# Mutating a minibinder against the cellobiose-specific PTS IIA component

The binder covers a mostly helical surface on the cellobiose-specific IIA component of a Bacillota phosphotransferase system (PTS), where nonpolar side chains lie among polar and charged ones. The binder itself has 77 residues in three helices.

Target sequence: MGENTEQDLMEIIMNIIINAGNAKSDAMNAIRAAKNFDFELAEKNLKLAQDSELLAHNAQTQLLAKESDGQKIELNLLIVHSQDHLMNCITFNELARELIDLYKTMENKKD

Starting binder: QSFAERFLRAQGASPESIKQYAEDAAEAHKEMLEALLEIVRQGIKGDMSPDEVVDKILEVMEKHTEKEEELFEKALQ

Modelled complex:
Amino acid sequence: MGENTEQDLMEIIMNIIINAGNAKSDAMNAIRAAKNFDFELAEKNLKLAQDSELLAHNAQTQLLAKESDGQKIELNLLIVHSQDHLMNCITFNELARELIDLYKTMENKKD
Amino acid sequence: QSFAERFLRAQGASPESIKQYAEDAAEAHKEMLEALLEIVRQGIKGDMSPDEVVDKILEVMEKHTEKEEELFEKALQ
């Protein structure tokens, strides 16, 4: 059971997937709040999404540290899946920021 | 079922299954981007209201998340 190395790797990958998933969900909720002109809720949800993105990025940094420390990490399905989740949550968070700003502009013009 | 079980099953995937999953995921991402660009294009042309554009963007985001999990589960088989 390559116990410590396998357990550490599993926890790193799990943290990427869970936190990237939370970020994507909160980004979509931020967009929904902005659509209703609830910008306090929109900003709150986007902050949560960005915090989760940071946690996922920190976990990816731990993965890279294992590689640079001379540990050869074999590519596996969950590693690829986790990287896809991370890239998507970055995209979702950037889209949410732009759409929130768009709706703020629309509200200001109604004035 | 559990993340530990998925992790162990994922370690058993062949190099060919990993490559196929990576290709399928990349294609799904490309399809999502193409759908988003078309939605924006229709919004610029005035074919959809701003609210309709955003509703469609959210729908694409949700469907892409579902597609990613579907592709992953298929690859675990």
């Amino acid at each position: 059971m390559g116990e410590n190395t396998e357990q550490d790797l599993m926890e790193i990958i799990m943290n990427i997937i869970i936190n990237a998933g939370n970020a994507k969900s909160d980004a979509m909720n931020a967009i929904r709040a902005a659509k209703n002109f609830d910008f306090e809720l929109a900003e709150k949800n986007l902050k949560l999404a960005q915090d989760s993105e940071l946690l996922a990025h920190n976990a990816q940094t731990q993965l890279l540290a294992k590689e640079s420390d001379g540990q050869k990490i074999e590519l596996n399905l969950l590693i690829v899946h986790s990287q896809d989740h991370l890239m998507n949550c970055i995209t979702f968070n950037e889209l949410a920021r732009e759409l929130i700003d768009l709706y703020k502009t629309m509200e200001n013009k109604k004035d | 079922q559990s993340f530990a079980e998925r992790f162990l099953r994922a370690q058993g995937a062949s190099p060919e299954s990993i490559k196929q999953y990576a290709e399928d995921a990349a294609e799904a991402h490309k399809e999502m981007l193409e759908a988003l660009l078309e939605i924006v294009r229709q919004g610029i042309k005035g074919d959809m209201s701003p609210d309709e554009v955003v509703d469609k963007i959210l729908e694409v985001m949700e469907k892409h998340t579902e597609k990613e999990e579907e592709l992953f589960e298929k690859a675990l088989q």

All structures and effects here are computed: a model's prediction, not an assay, settles each outcome. Every mutation is in the binder, and each mutant is made from and compared with the running best, initially the starting design.

## Glu69Gly

Problem: Glu69Gly: keep or toss, binding-wise?

Solution: Toss; predicted binding worsens. Glu69, in helix 3, hydrogen-bonds to the target's His81 and His85. Glycine has no side chain to reach them and tends to destabilize helices. Binder Phe3 also loses the target's Met10, Ile13 and Ile17 as helix 1 rearranges its contacts, so the cost may extend beyond position 69.

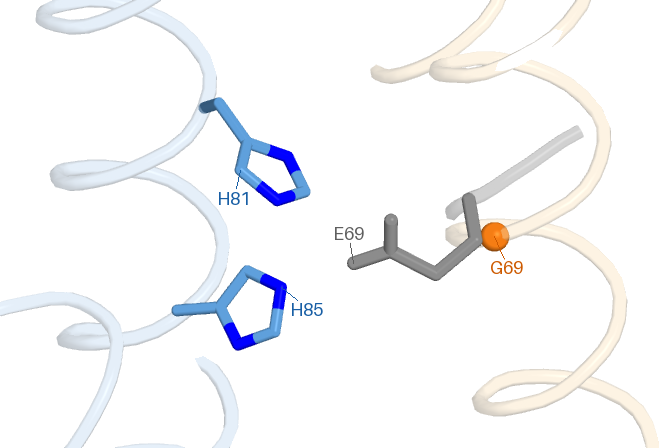
Glu69Gly beside target His81 and His85, with the old side chain gray, the new one orange and target residues blue. Only one of the repeated predictions is pictured each time, with dashes for its possible hydrogen bonds; the text counts only contacts that most of the models share.

## Tyr21Trp

Problem: What happens to binding in the Tyr21Trp variant?

Solution: It is predicted to fall sharply. Tyr21, in helix 2, rests against the target's Leu77, Val80 and His81 and hydrogen-bonds to that histidine. With tryptophan, the binder cannot be placed reliably. The larger ring, which lacks the hydroxyl, may simply not fit.

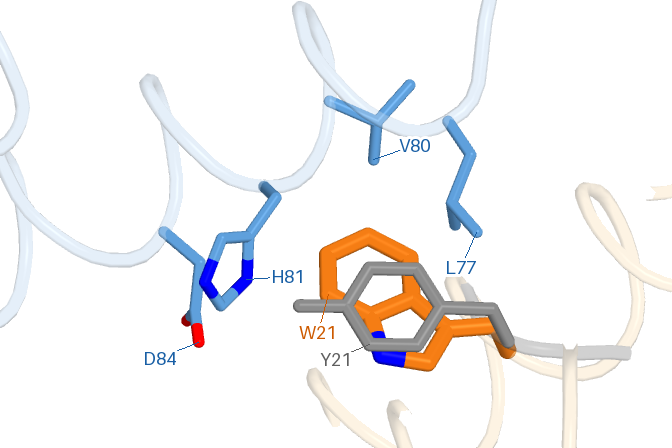
Tyr21Trp with target Leu77, Val80, His81 and Asp84.

## Phe7Lys

Problem: What would you expect if Phe7Lys were applied to the binder?

Solution: Expect weaker binding. Phe7, in helix 1, nestles among the target's Leu9, Met10, Ile13 and Leu78. Lysine reaches only Met10 and Met14, and binder Phe3 again loses contacts. A flexible, charged chain is probably a poor substitute for a ring in this greasy patch.

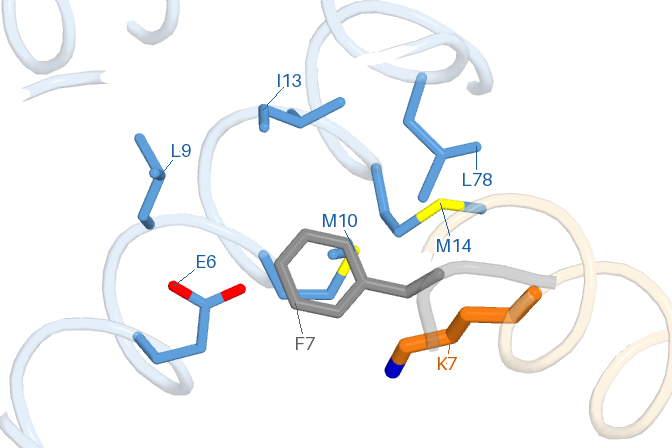
Phe7Lys with target Leu9, Met10, Ile13, Met14 and Leu78.

## His64Gly

Problem: Weaker or stronger: the binder with His64Gly?

Solution: Neither, by prediction. Helix 3 loses the hydrogen bond from His64 to the target's Asn88. Either that bond is worth little or new contacts offset it, such as binder Tyr21 bonding to target Asp84 and binder Met32 meeting target Phe92. His64 stays.

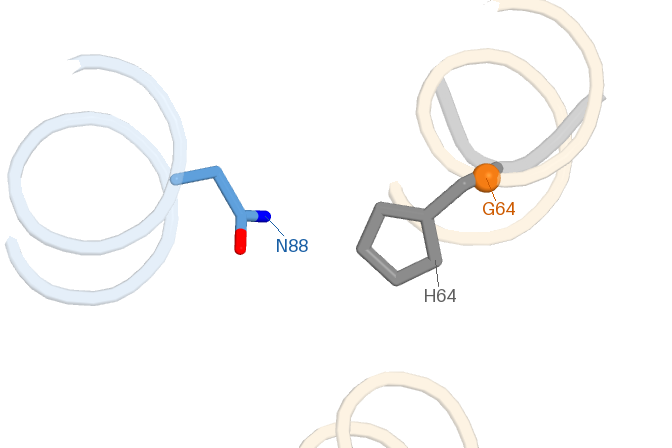
His64Gly beside target Asn88.

## Leu36Ile

Problem: Leu36Ile: keep or toss?

Solution: Keep; modelled binding improves, making this the running best. Leu36, in helix 2, has no lasting target contact, whereas isoleucine grazes the target's Leu95. Nearby, binder His29 gains target Met87 and binder Met32 gains target Phe92. Moving the side chain's branch point may help this helix settle against the target.

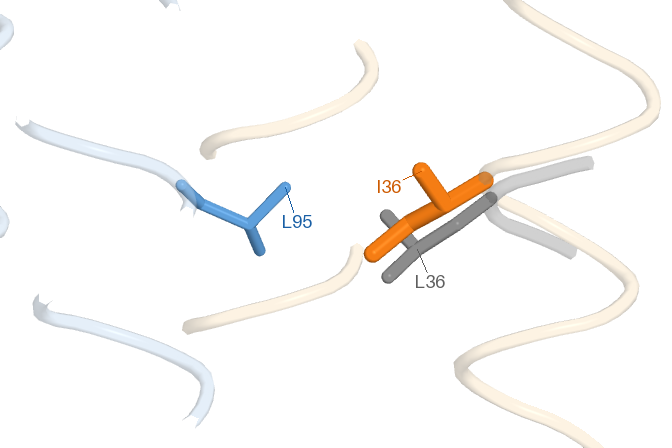
Leu36Ile beside target Leu95.

## Phe7Arg + Ala75Gly

Problem: What happens to binding with Phe7Arg + Ala75Gly?

Solution: It is predicted to go down. Arginine keeps the target's Met10 and Leu78 but gives up Glu6, Leu9 and Ile13, and binder Phe3 loses contacts too. Near the end of helix 3, glycine only brushes the target's Leu77, where alanine sat snugly. Either mutation could contribute, though the result echoes Phe7Lys.

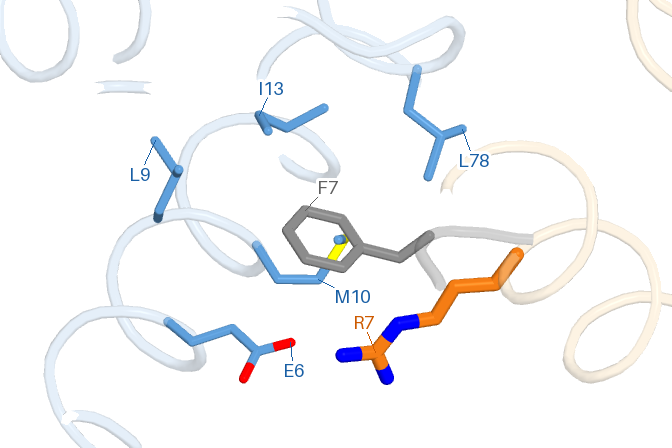
Phe7Arg with target Glu6, Leu9, Met10, Ile13 and Leu78.

## Met61Gln

Problem: What would you expect from Met61Gln?

Solution: Expect much weaker binding. Met61, midway along helix 3, fits among the target's Met28, Ile31, Phe92 and Leu95. Of these, glutamine retains only Phe92, and it hydrogen-bonds to target Lys24 instead. Although similar in length, the polar amide apparently cannot replace methionine's hydrophobic packing.

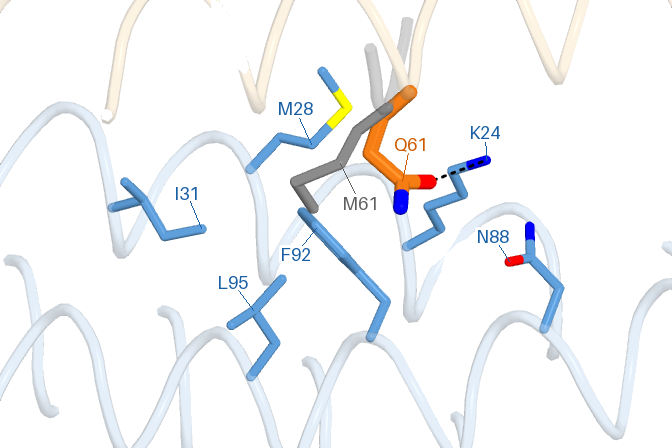
Met61Gln with target Lys24, Met28, Ile31, Phe92 and Leu95.

## His29Ile + Met61Leu

Problem: Weaker or stronger: the binder with His29Ile + Met61Leu?

Solution: Weaker, in the model. His29, in helix 2, touches the target's Met87 and hydrogen-bonds to Asn88, while isoleucine merely skims Asp84 and Asn88. Leu61 keeps the target's Met28, Phe92 and Leu95 but misses Ile31, perhaps because it is shorter than methionine. This mutant cannot separate the two effects.

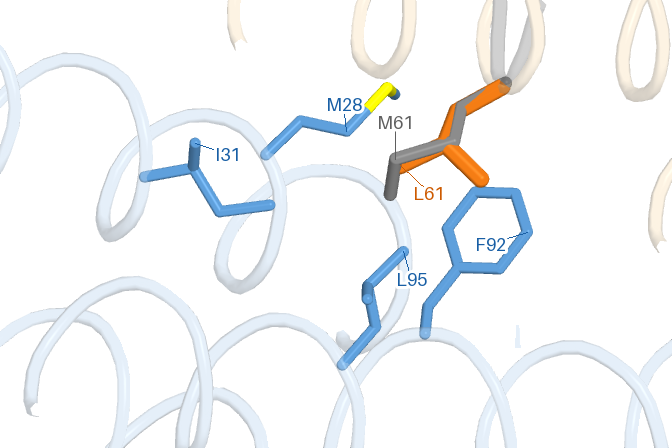
Met61Leu with target Met28, Ile31, Phe92 and Leu95.

## Ile18Thr

Problem: Ile18Thr: keep or toss?

Solution: Either; predicted binding is about the same, and Ile18 stays. From helix 2, isoleucine lies against the target's Leu75, Asn76 and Leu77. The smaller, more polar threonine holds only Leu77, which suggests that the contacts with the loop residues Leu75 and Asn76 add little.

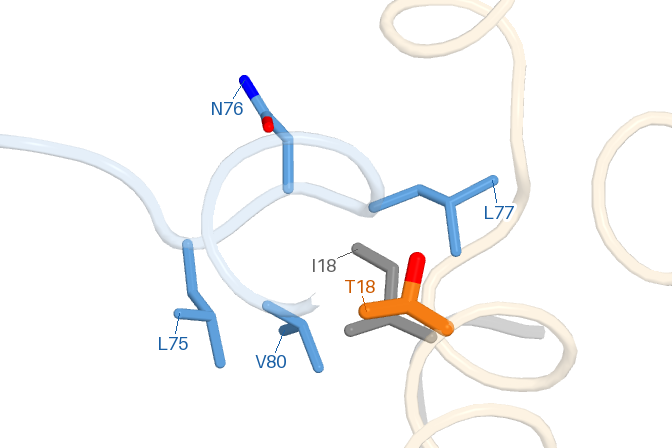
Ile18Thr with target Leu75, Asn76, Leu77 and Val80.

## Leu58Arg

Problem: What happens to binding in the Leu58Arg variant?

Solution: Computed binding drops steeply. Leu58, in helix 3, presses against the target's Met28 and Ile31. With arginine, no dependable binding arrangement emerges. A long, positive side chain plausibly suits neither this nonpolar spot nor the target's nearby Arg32 and Lys35.

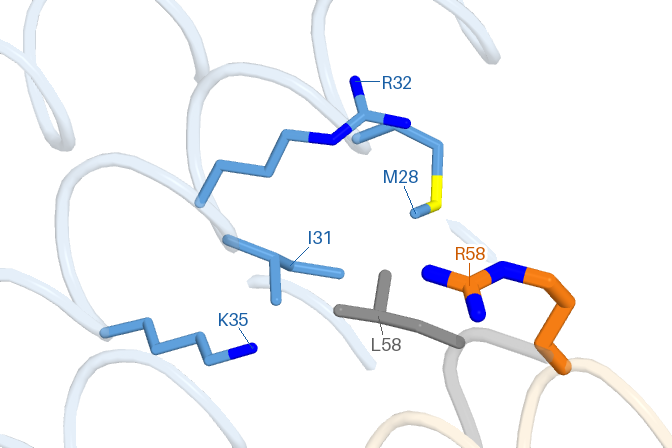
Leu58Arg with target Met28, Ile31, Arg32 and Lys35.

## Pro50Val

Problem: What would you expect from Pro50Val?

Solution: Expect stronger binding; this becomes the running best. Pro50, at the start of helix 3, touches the target's Met106. Valine keeps that contact and adds Tyr103, probably extending the hydrophobic packing at this end of the interface.

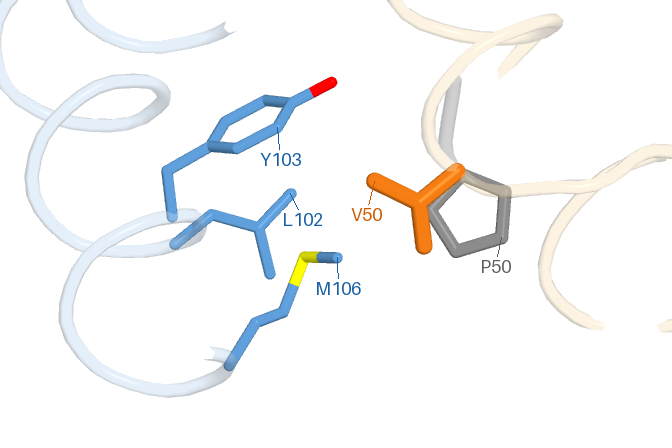
Pro50Val with target Leu102, Tyr103 and Met106.

## Thr65Val + Glu68Asp

Problem: Weaker or stronger: the binder with Thr65Val + Glu68Asp?

Solution: Stronger, by prediction, and both helix 3 mutations join the running best. Thr65 only grazes the target's Phe92, while valine, with a methyl in place of the hydroxyl, sits firmly against it. The shorter Asp68 loses glutamate's salt bridge to target Lys24 and hydrogen bond to Asn88, yet remains near the like-charged Asp84. Better nonpolar packing is a plausible explanation, but neither mutation is tried alone.

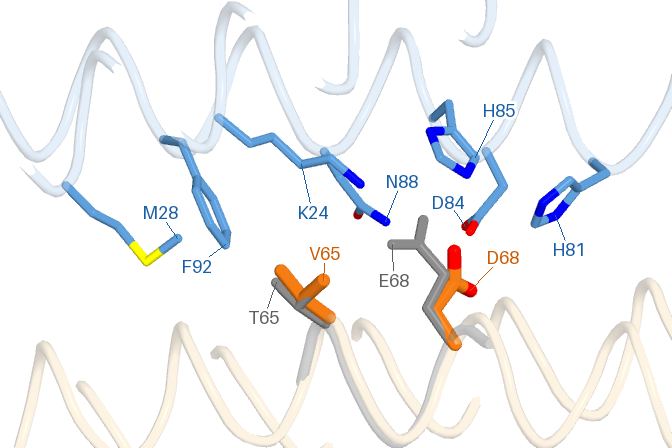
Thr65Val + Glu68Asp with target Lys24, Asp84, Asn88 and Phe92.

## His29Leu

Problem: His29Leu: keep or toss?

Solution: Either; modelled binding holds level, and His29 stays. Leucine gives up histidine's contacts with the target's Met87 and Thr91 and its hydrogen bond to Asn88, which it now just brushes. Binder His64 gains target Phe92, possibly compensating. Histidine therefore seems dispensable here.

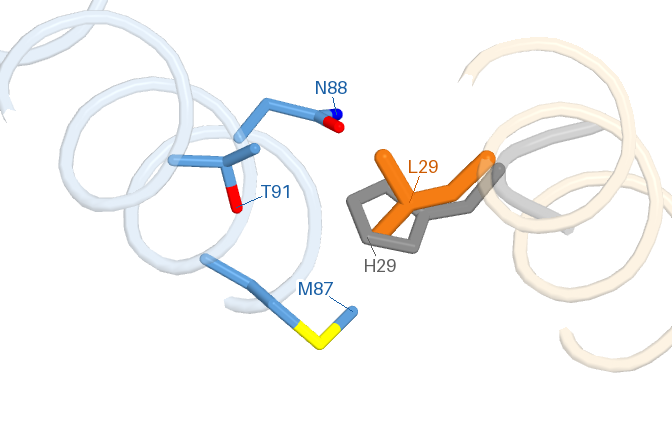
His29Leu with target Met87, Asn88 and Thr91.

## His29Leu + Asp51Asn

Problem: What happens to binding with His29Leu + Asp51Asn?

Solution: It is predicted to stay put, so neither mutation is adopted. Leu29 sheds the same contacts as before. Early in helix 3, Asn51 preserves aspartate's hydrogen bond to the target's Tyr103. Since His29Leu alone is neutral, the charge at position 51 appears unnecessary.

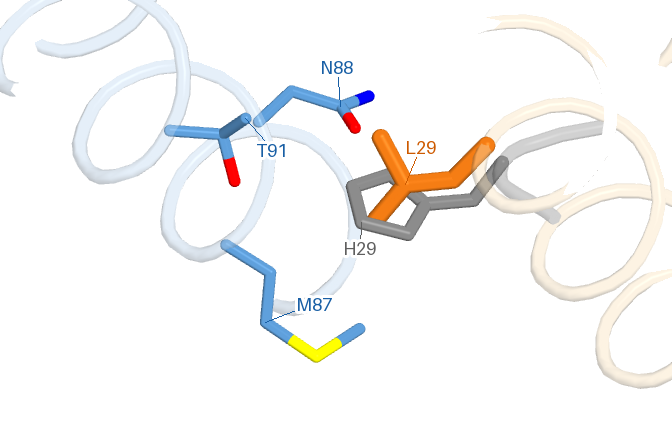
His29Leu, from the double mutant, with target Met87, Asn88 and Thr91.

## Glu31Asp

Problem: What would you expect from Glu31Asp?

Solution: Expect roughly unchanged binding. Neither side chain at this helix 2 position makes lasting contact with the target, and the charge is conserved, so the interface has little reason to respond. Glu31 stays.

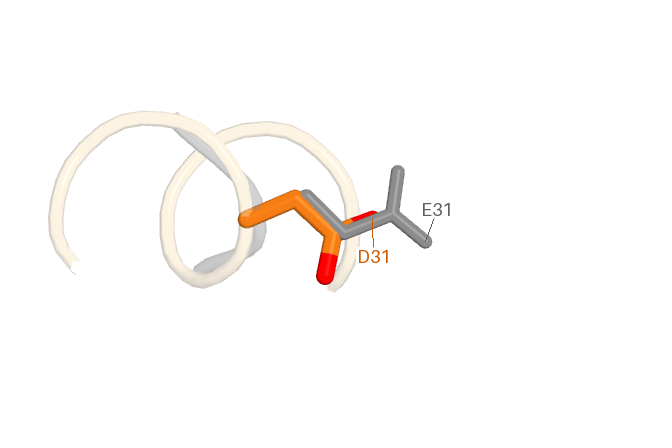
Glu31Asp, with no target residue close enough to be drawn.

## Ala4Met

Problem: Weaker or stronger: the binder with Ala4Met?

Solution: Neither, in the model. Ala4, in helix 1, already touches the target's Met10, and the longer methionine finds no further partner. Ala4 stays.

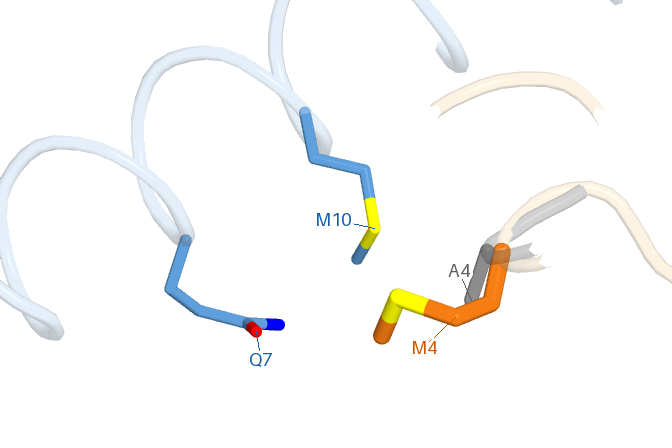
Ala4Met with target Gln7 and Met10.

## The final design

The best design carries Leu36Ile + Pro50Val + Thr65Val + Glu68Asp. Its interface is modelled with confidence, and it is predicted to bind far better than the starting design.

Final binder: QSFAERFLRAQGASPESIKQYAEDAAEAHKEMLEAILEIVRQGIKGDMSVDEVVDKILEVMEKHVEKDEELFEKALQ

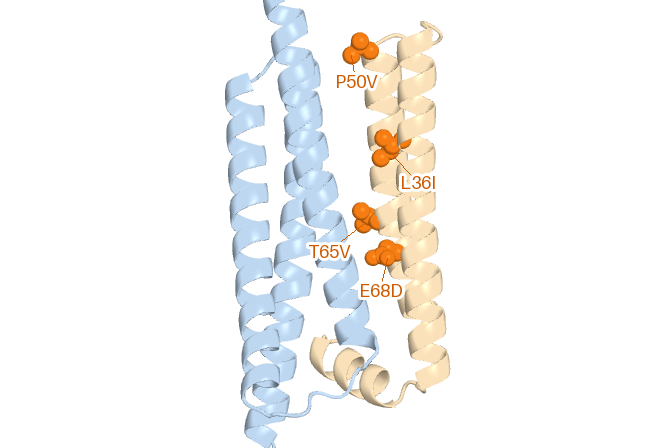
The final complex, with the target pale blue, the binder pale orange and side chains that differ from the start as orange spheres.

## What this target wants from a binder

The predictions favor well-fitted nonpolar side chains along helix 3: Leu58 and Met61 against the target's Met28 and Ile31, with Met61 also reaching Phe92 and Leu95. They favor Val50 beside target Tyr103 and Met106, Ile36 near target Leu95 and, as tested together with Asp68, Val65 against target Phe92. At the other end, they favor the aromatic Phe7 against the target's Met10, Ile13 and Leu78, and Tyr21 against its Leu77, Val80 and His81.

Polar contacts appear less decisive. Binder His29 and His64 can each lose their bond to target Asn88 without predicted cost. Glutamate is preferred to glycine at 69, although its hydrogen bonds do not persist in the final model. The salt bridges from binder Asp55 and Glu62 to target Lys35 and Arg32 remain untested, while binder positions 4, 18, 31 and 51 tolerate the substitutions tried.

Above all, the predictions argue against positive charge at binder positions 7 and 58, a polar amide at 61 and a bulkier ring at 21.